A patch of protein surface that mixes glutamates with small hydrophobic side chains poses a double problem: a binder must replace the water around the charged groups it covers while also fitting the nonpolar surface between them. The site here was such a patch, spread over strands and loops of a bacterial 1,4-dihydroxy-2-naphthoyl-CoA hydrolase, and the binder was a 121-residue nanobody.

Target sequence: MGLQETIGIEIVSVEKGKAVVQLEVTEKVHQPFGYLHGGVSVVLAEHAASIGAAKSIEPDEIVFGLEINANHLASKQAGLVTATAEAIHIGKSTQVWEIKITDETEKLLCISRCTIAVKKKRK

Starting nanobody: QVQLQESGGGLVQPGGSLRLSCAASGFTSSDSYMSWVRQAPGEGREWVSSINLKSGRIYYADSVKGRFTIARDNVKNTLYLLMDSLKSDDTAVYYCARRGKNRDGEYRTYWGQGTQVTVSS

Every structure and every effect on binding described here was estimated by computation, not measured. Residues are numbered sequentially along each chain, without an antibody numbering scheme, and all mutations were in the binder.

In the starting model, which served as the first baseline, binder residues Y33, S35, W47 and S50 surrounded target E104, while binder R57 and Y59 met target E24. Framework residues V37, R45 and W111 lay against target T105, and CDR3 reached across the target's strands.

The first candidate, N52->W in CDR2, was predicted to reduce affinity. The asparagine had only grazed target E24, and with tryptophan the complex could not be modelled reliably. The large ring may have been hard to accommodate, but there were no dependable contacts to confirm this.

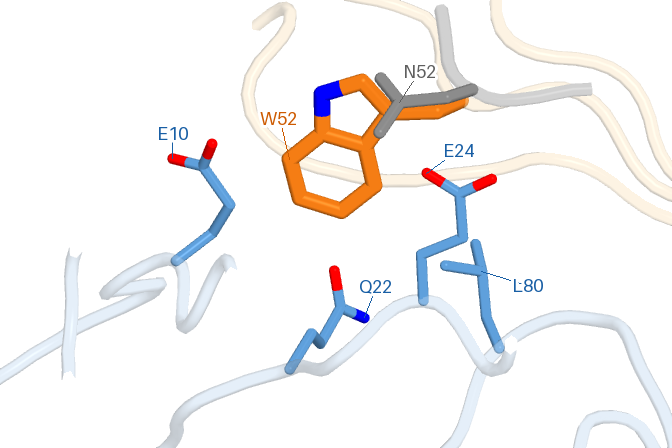
Close-up of N52->W, with the old side chain in gray, the new one in orange, and target E10, Q22, E24 and L80 in blue. Dashes in these pictures mark polar contacts in a single prediction; the discussion ignores those that don't recur across predictions.

Next came R57->K, also in CDR2. Predicted outcome: loss of affinity. Arginine had rested against target E24 and formed a salt bridge with it, whereas the lysine variant found no convincing placement. Keeping the positive charge was not enough in this background.

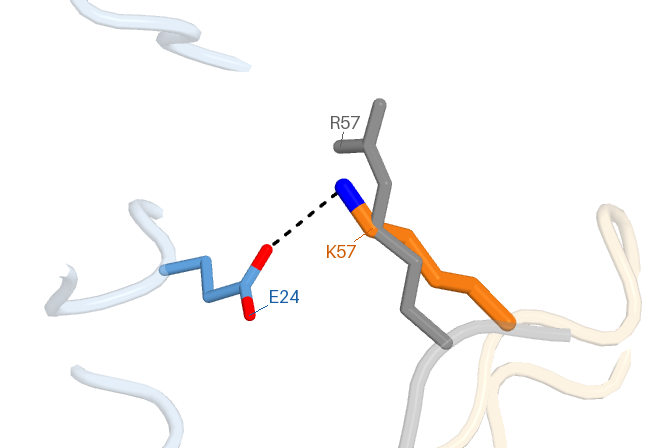
R57->K beside target E24.

Carrying S50->H in CDR2, the binder was predicted to bind less well than the baseline. Serine had hydrogen-bonded to target E104, and histidine left the binding mode uncertain. A small hydroxyl probably fitted among the residues around that glutamate more easily than a ring could.

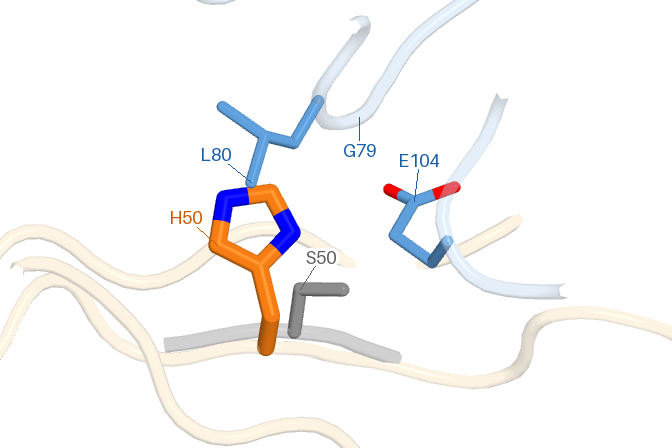
S50->H with target G79, L80 and E104.

For the R99->F variant, altered in CDR3, modelled binding was far stronger. Arginine had touched target T82 and hydrogen-bonded to target T102. Phenylalanine gave up that bond and lay against target V20, Q22 and T82, suggesting that this stretch of strand suited a flat, nonpolar ring better than a flexible, charged chain.

Elsewhere, target E106 gained a salt bridge from binder R45 and a hydrogen bond from binder W111, while losing one from binder T109. Binder Y107 lost its hydrogen bond to target Q22 and gained contact with target S13. This candidate became the baseline.

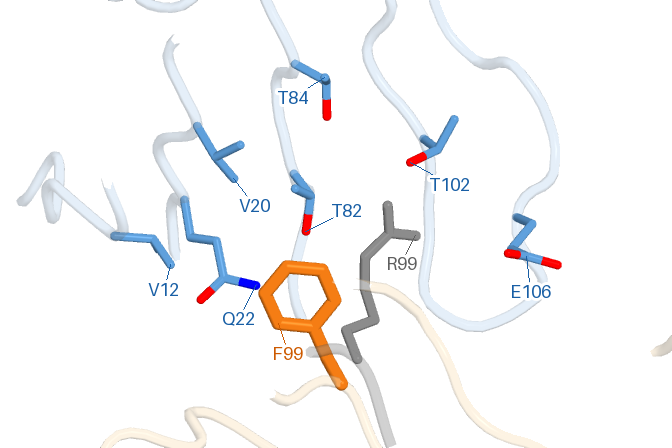
R99->F among target residues including V20, Q22, T82 and T102.

Tried again on the F99 baseline, R57->K was predicted to be roughly affinity-neutral. Lysine kept both the packing and the salt bridge with target E24, although hydrogen bonds from binder S32 to target Q22 and from binder N52 to target E24 disappeared. The same mutation had thus behaved differently in two backgrounds. R57 was retained.

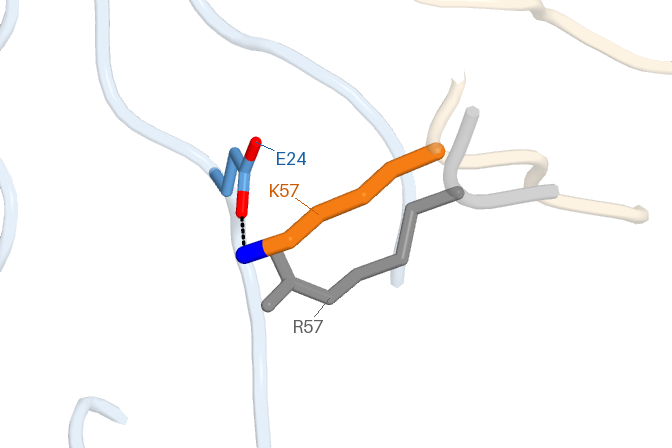
R57->K in the F99 background, with target E24.

The next mutation was Y33->M in CDR1. Predicted outcome: loss of affinity. Tyrosine had spanned target Q22, L80 and E104, and methionine reached only the latter two. A thin, flexible chain seemed to cover this surface less well than a broad ring.

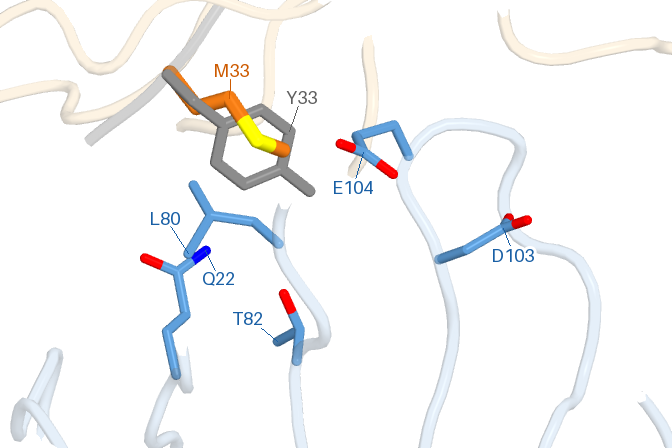
Y33->M with target Q22, L80, T82, D103 and E104.

Carrying S50->K, the binder was expected to bind far more weakly than the baseline. Serine had touched and hydrogen-bonded to target E104, and no trustworthy complex emerged with lysine. A positive charge beside a glutamate can look attractive, but this result and the earlier histidine both suggested that space was the constraint.

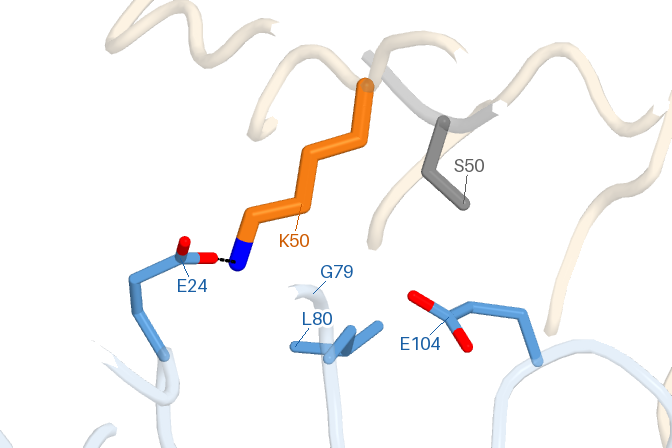
S50->K with target E24, G79, L80 and E104.

For the Y107->V variant in CDR3, computed binding was about the same. Tyrosine had covered target V12 and S13, while valine met only V12. Binder Y33 also traded its packing against target E104 for target E24. The large ring at binder position 107 appeared dispensable, but with no clear gain the baseline stood.

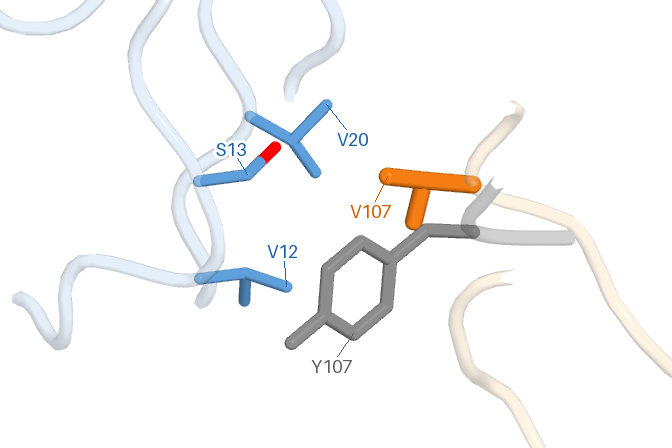
Y107->V with target V12, S13 and V20.

L53->G in CDR2 was predicted to enhance affinity. Neither leucine nor glycine made a lasting contact with the target, so the effect was presumably indirect. Binder Y33 gained hydrogen bonds to target E104 and to the backbone of target L80. Meanwhile, target Q22 lost its contacts with binder S32 and Y33, and target G79 its contact with binder W47.

Glycine permits backbone shapes that other residues disfavor, and it may have let the neighboring loops settle differently. G53 joined F99 in the baseline.

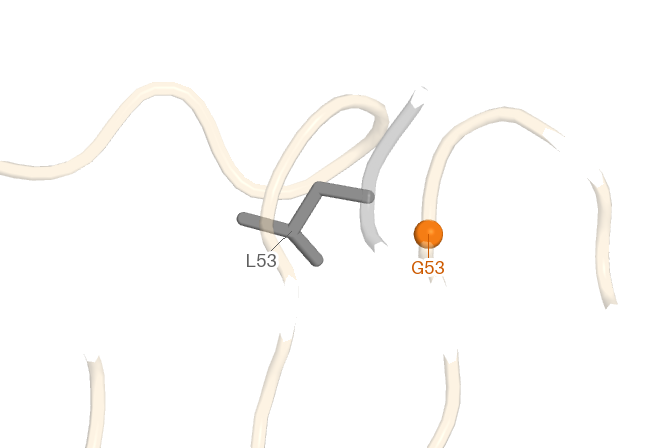
L53->G, with no target residue near enough to be drawn.

On this baseline came Y33->N. Predicted outcome: a large loss of affinity. Tyrosine had been lying against target G79, L80 and E104 while making its new hydrogen bonds, and the asparagine variant could not be placed with confidence. Although asparagine can form hydrogen bonds, it was probably too short to reach the same partners.

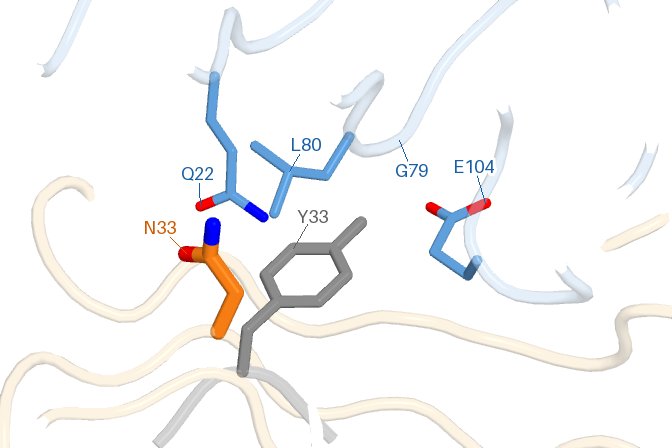
Y33->N with target Q22, G79, L80 and E104.

Carrying Y33->Q, the binder was impaired in predicted binding. Glutamine still touched target L80 and found a hydrogen bond to target Q22, but it lost tyrosine's bonds to target E104 and the L80 backbone. Binder W47, S50 and N52 picked up packing nearby, while binder R45 came away from target T105. The new contacts apparently did not make up for the old.

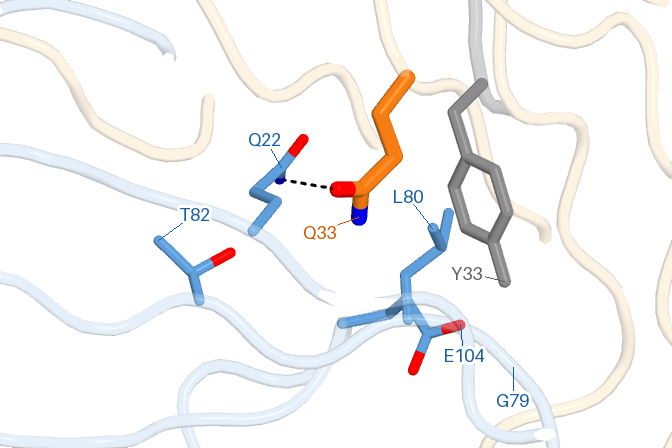
Y33->Q with target Q22, G79, L80, T82 and E104.

For the Y33->L variant, modelled binding was far weaker. The nanobody shifted, and leucine only brushed target V12, Q22 and T82, away from tyrosine's partners. Binder N52 and Y59 lost their hydrogen bonds to target E24, while binder K54 met target I11 and binder R57 paired with target E10. Hydrophobic character alone did not seem to hold the original arrangement.

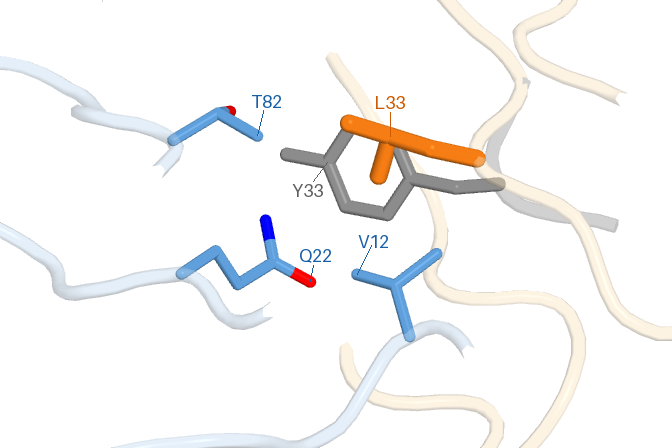
Y33->L with target V12, Q22 and T82, the old binder laid onto the new pose.

Y33->R was predicted to be affinity-reducing. Arginine stayed against target L80 and E104, but its hydrogen bonds went to target T82 and the backbone of target D103, and no salt bridge to E104 appeared. Despite some added contacts elsewhere, binder F99 lost touch with target Q22. Arginine seemed to offer tyrosine's reach without its geometry.

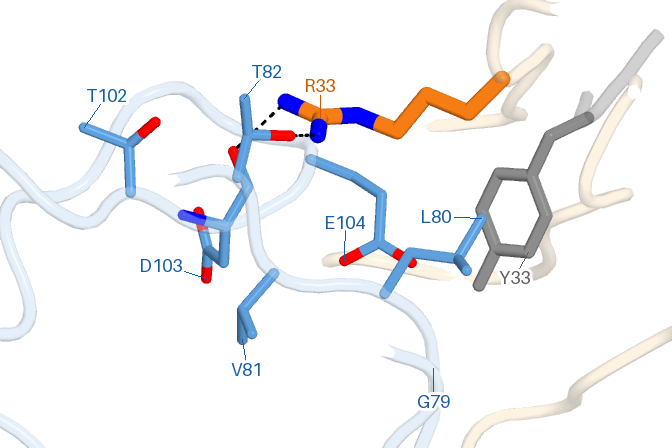
Y33->R among target residues including L80, T82, D103 and E104.

Then came Y33->A. Predicted outcome: a large loss of affinity. Alanine removed both the ring that had covered target G79, L80 and E104 and the hydrogen-bonding hydroxyl, and no reliable binding mode remained. Reach may explain the pattern at this position: the longer methionine, glutamine and arginine kept contact with target L80 and cost less than the shorter asparagine, leucine and alanine.

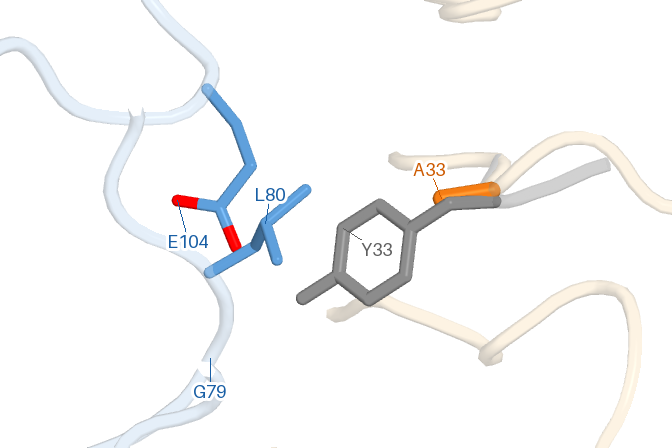
Y33->A laid onto the earlier design's pose, with target G79, L80 and E104.

Carrying S35->D in CDR1, the binder was predicted to bind far less well than the baseline. Serine had sat against target E104. With aspartate the nanobody docked differently, and the new side chain had no stable partner on the target. Repulsion between the two carboxylates was a plausible cause.

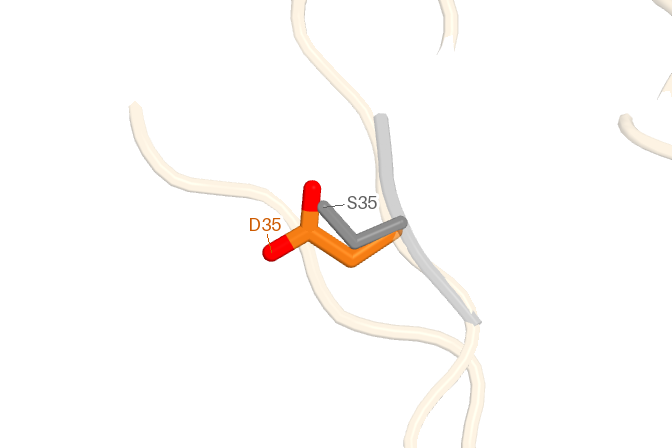
S35->D, with the old binder laid onto the new pose and no target residue near enough to be drawn.

For the Y107->S variant, computed binding was essentially unchanged. Serine scarcely reached target V12, where tyrosine had covered both V12 and S13. Binder F99 gained contact with target V12, perhaps compensating, and binder T109 lost its packing against target E106. Like valine, serine was tolerated but not adopted.

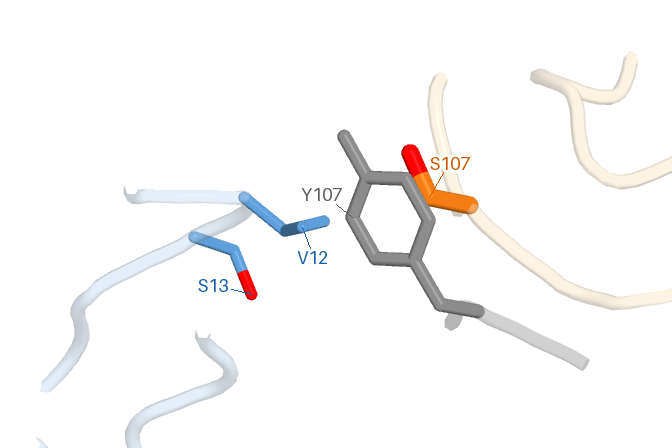
Y107->S with target V12 and S13.

The best design overall carried R99->F/L53->G. It was predicted to bind far better than the starting nanobody, and its interface was modelled with confidence.

Final sequence: QVQLQESGGGLVQPGGSLRLSCAASGFTSSDSYMSWVRQAPGEGREWVSSINGKSGRIYYADSVKGRFTIARDNVKNTLYLLMDSLKSDDTAVYYCARFGKNRDGEYRTYWGQGTQVTVSS

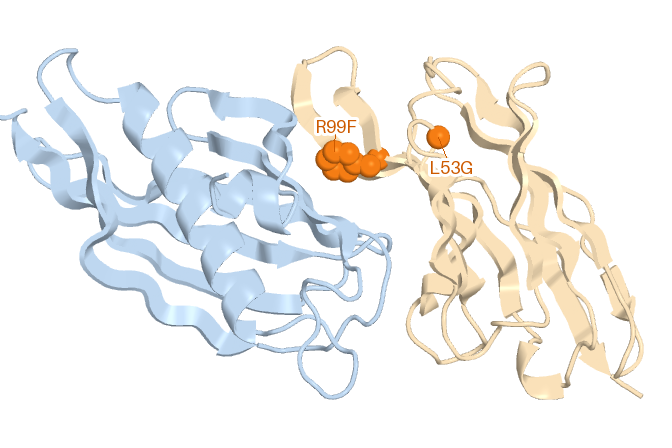
The whole final complex, with the target in pale blue, the binder in pale orange and the mutated positions as orange spheres.

The predictions favored a binder that enclosed target E104 with closely fitting, uncharged hydrogen-bond donors. That meant tyrosine at binder position 33, which no tested replacement matched, W47 alongside it, and small serines at 35 and 50. Over target V20, Q22 and T82, they strongly preferred phenylalanine to arginine at binder position 99, and away from direct contact they preferred glycine to leucine at 53. Binder N52 and Y59 hydrogen-bonded to target E24, and binder V37, R45 and W111 covered target T105, although of these only N52 was ever varied.

Binder position 107 accepted smaller side chains, and position 57 accepted lysine only once F99 was present. The changes to avoid in the binder, as modelled, were replacing Y33, especially with something short, adding bulk at 50 even with a complementary charge, placing tryptophan at 52, and putting an acid at 35, next to the target's E104.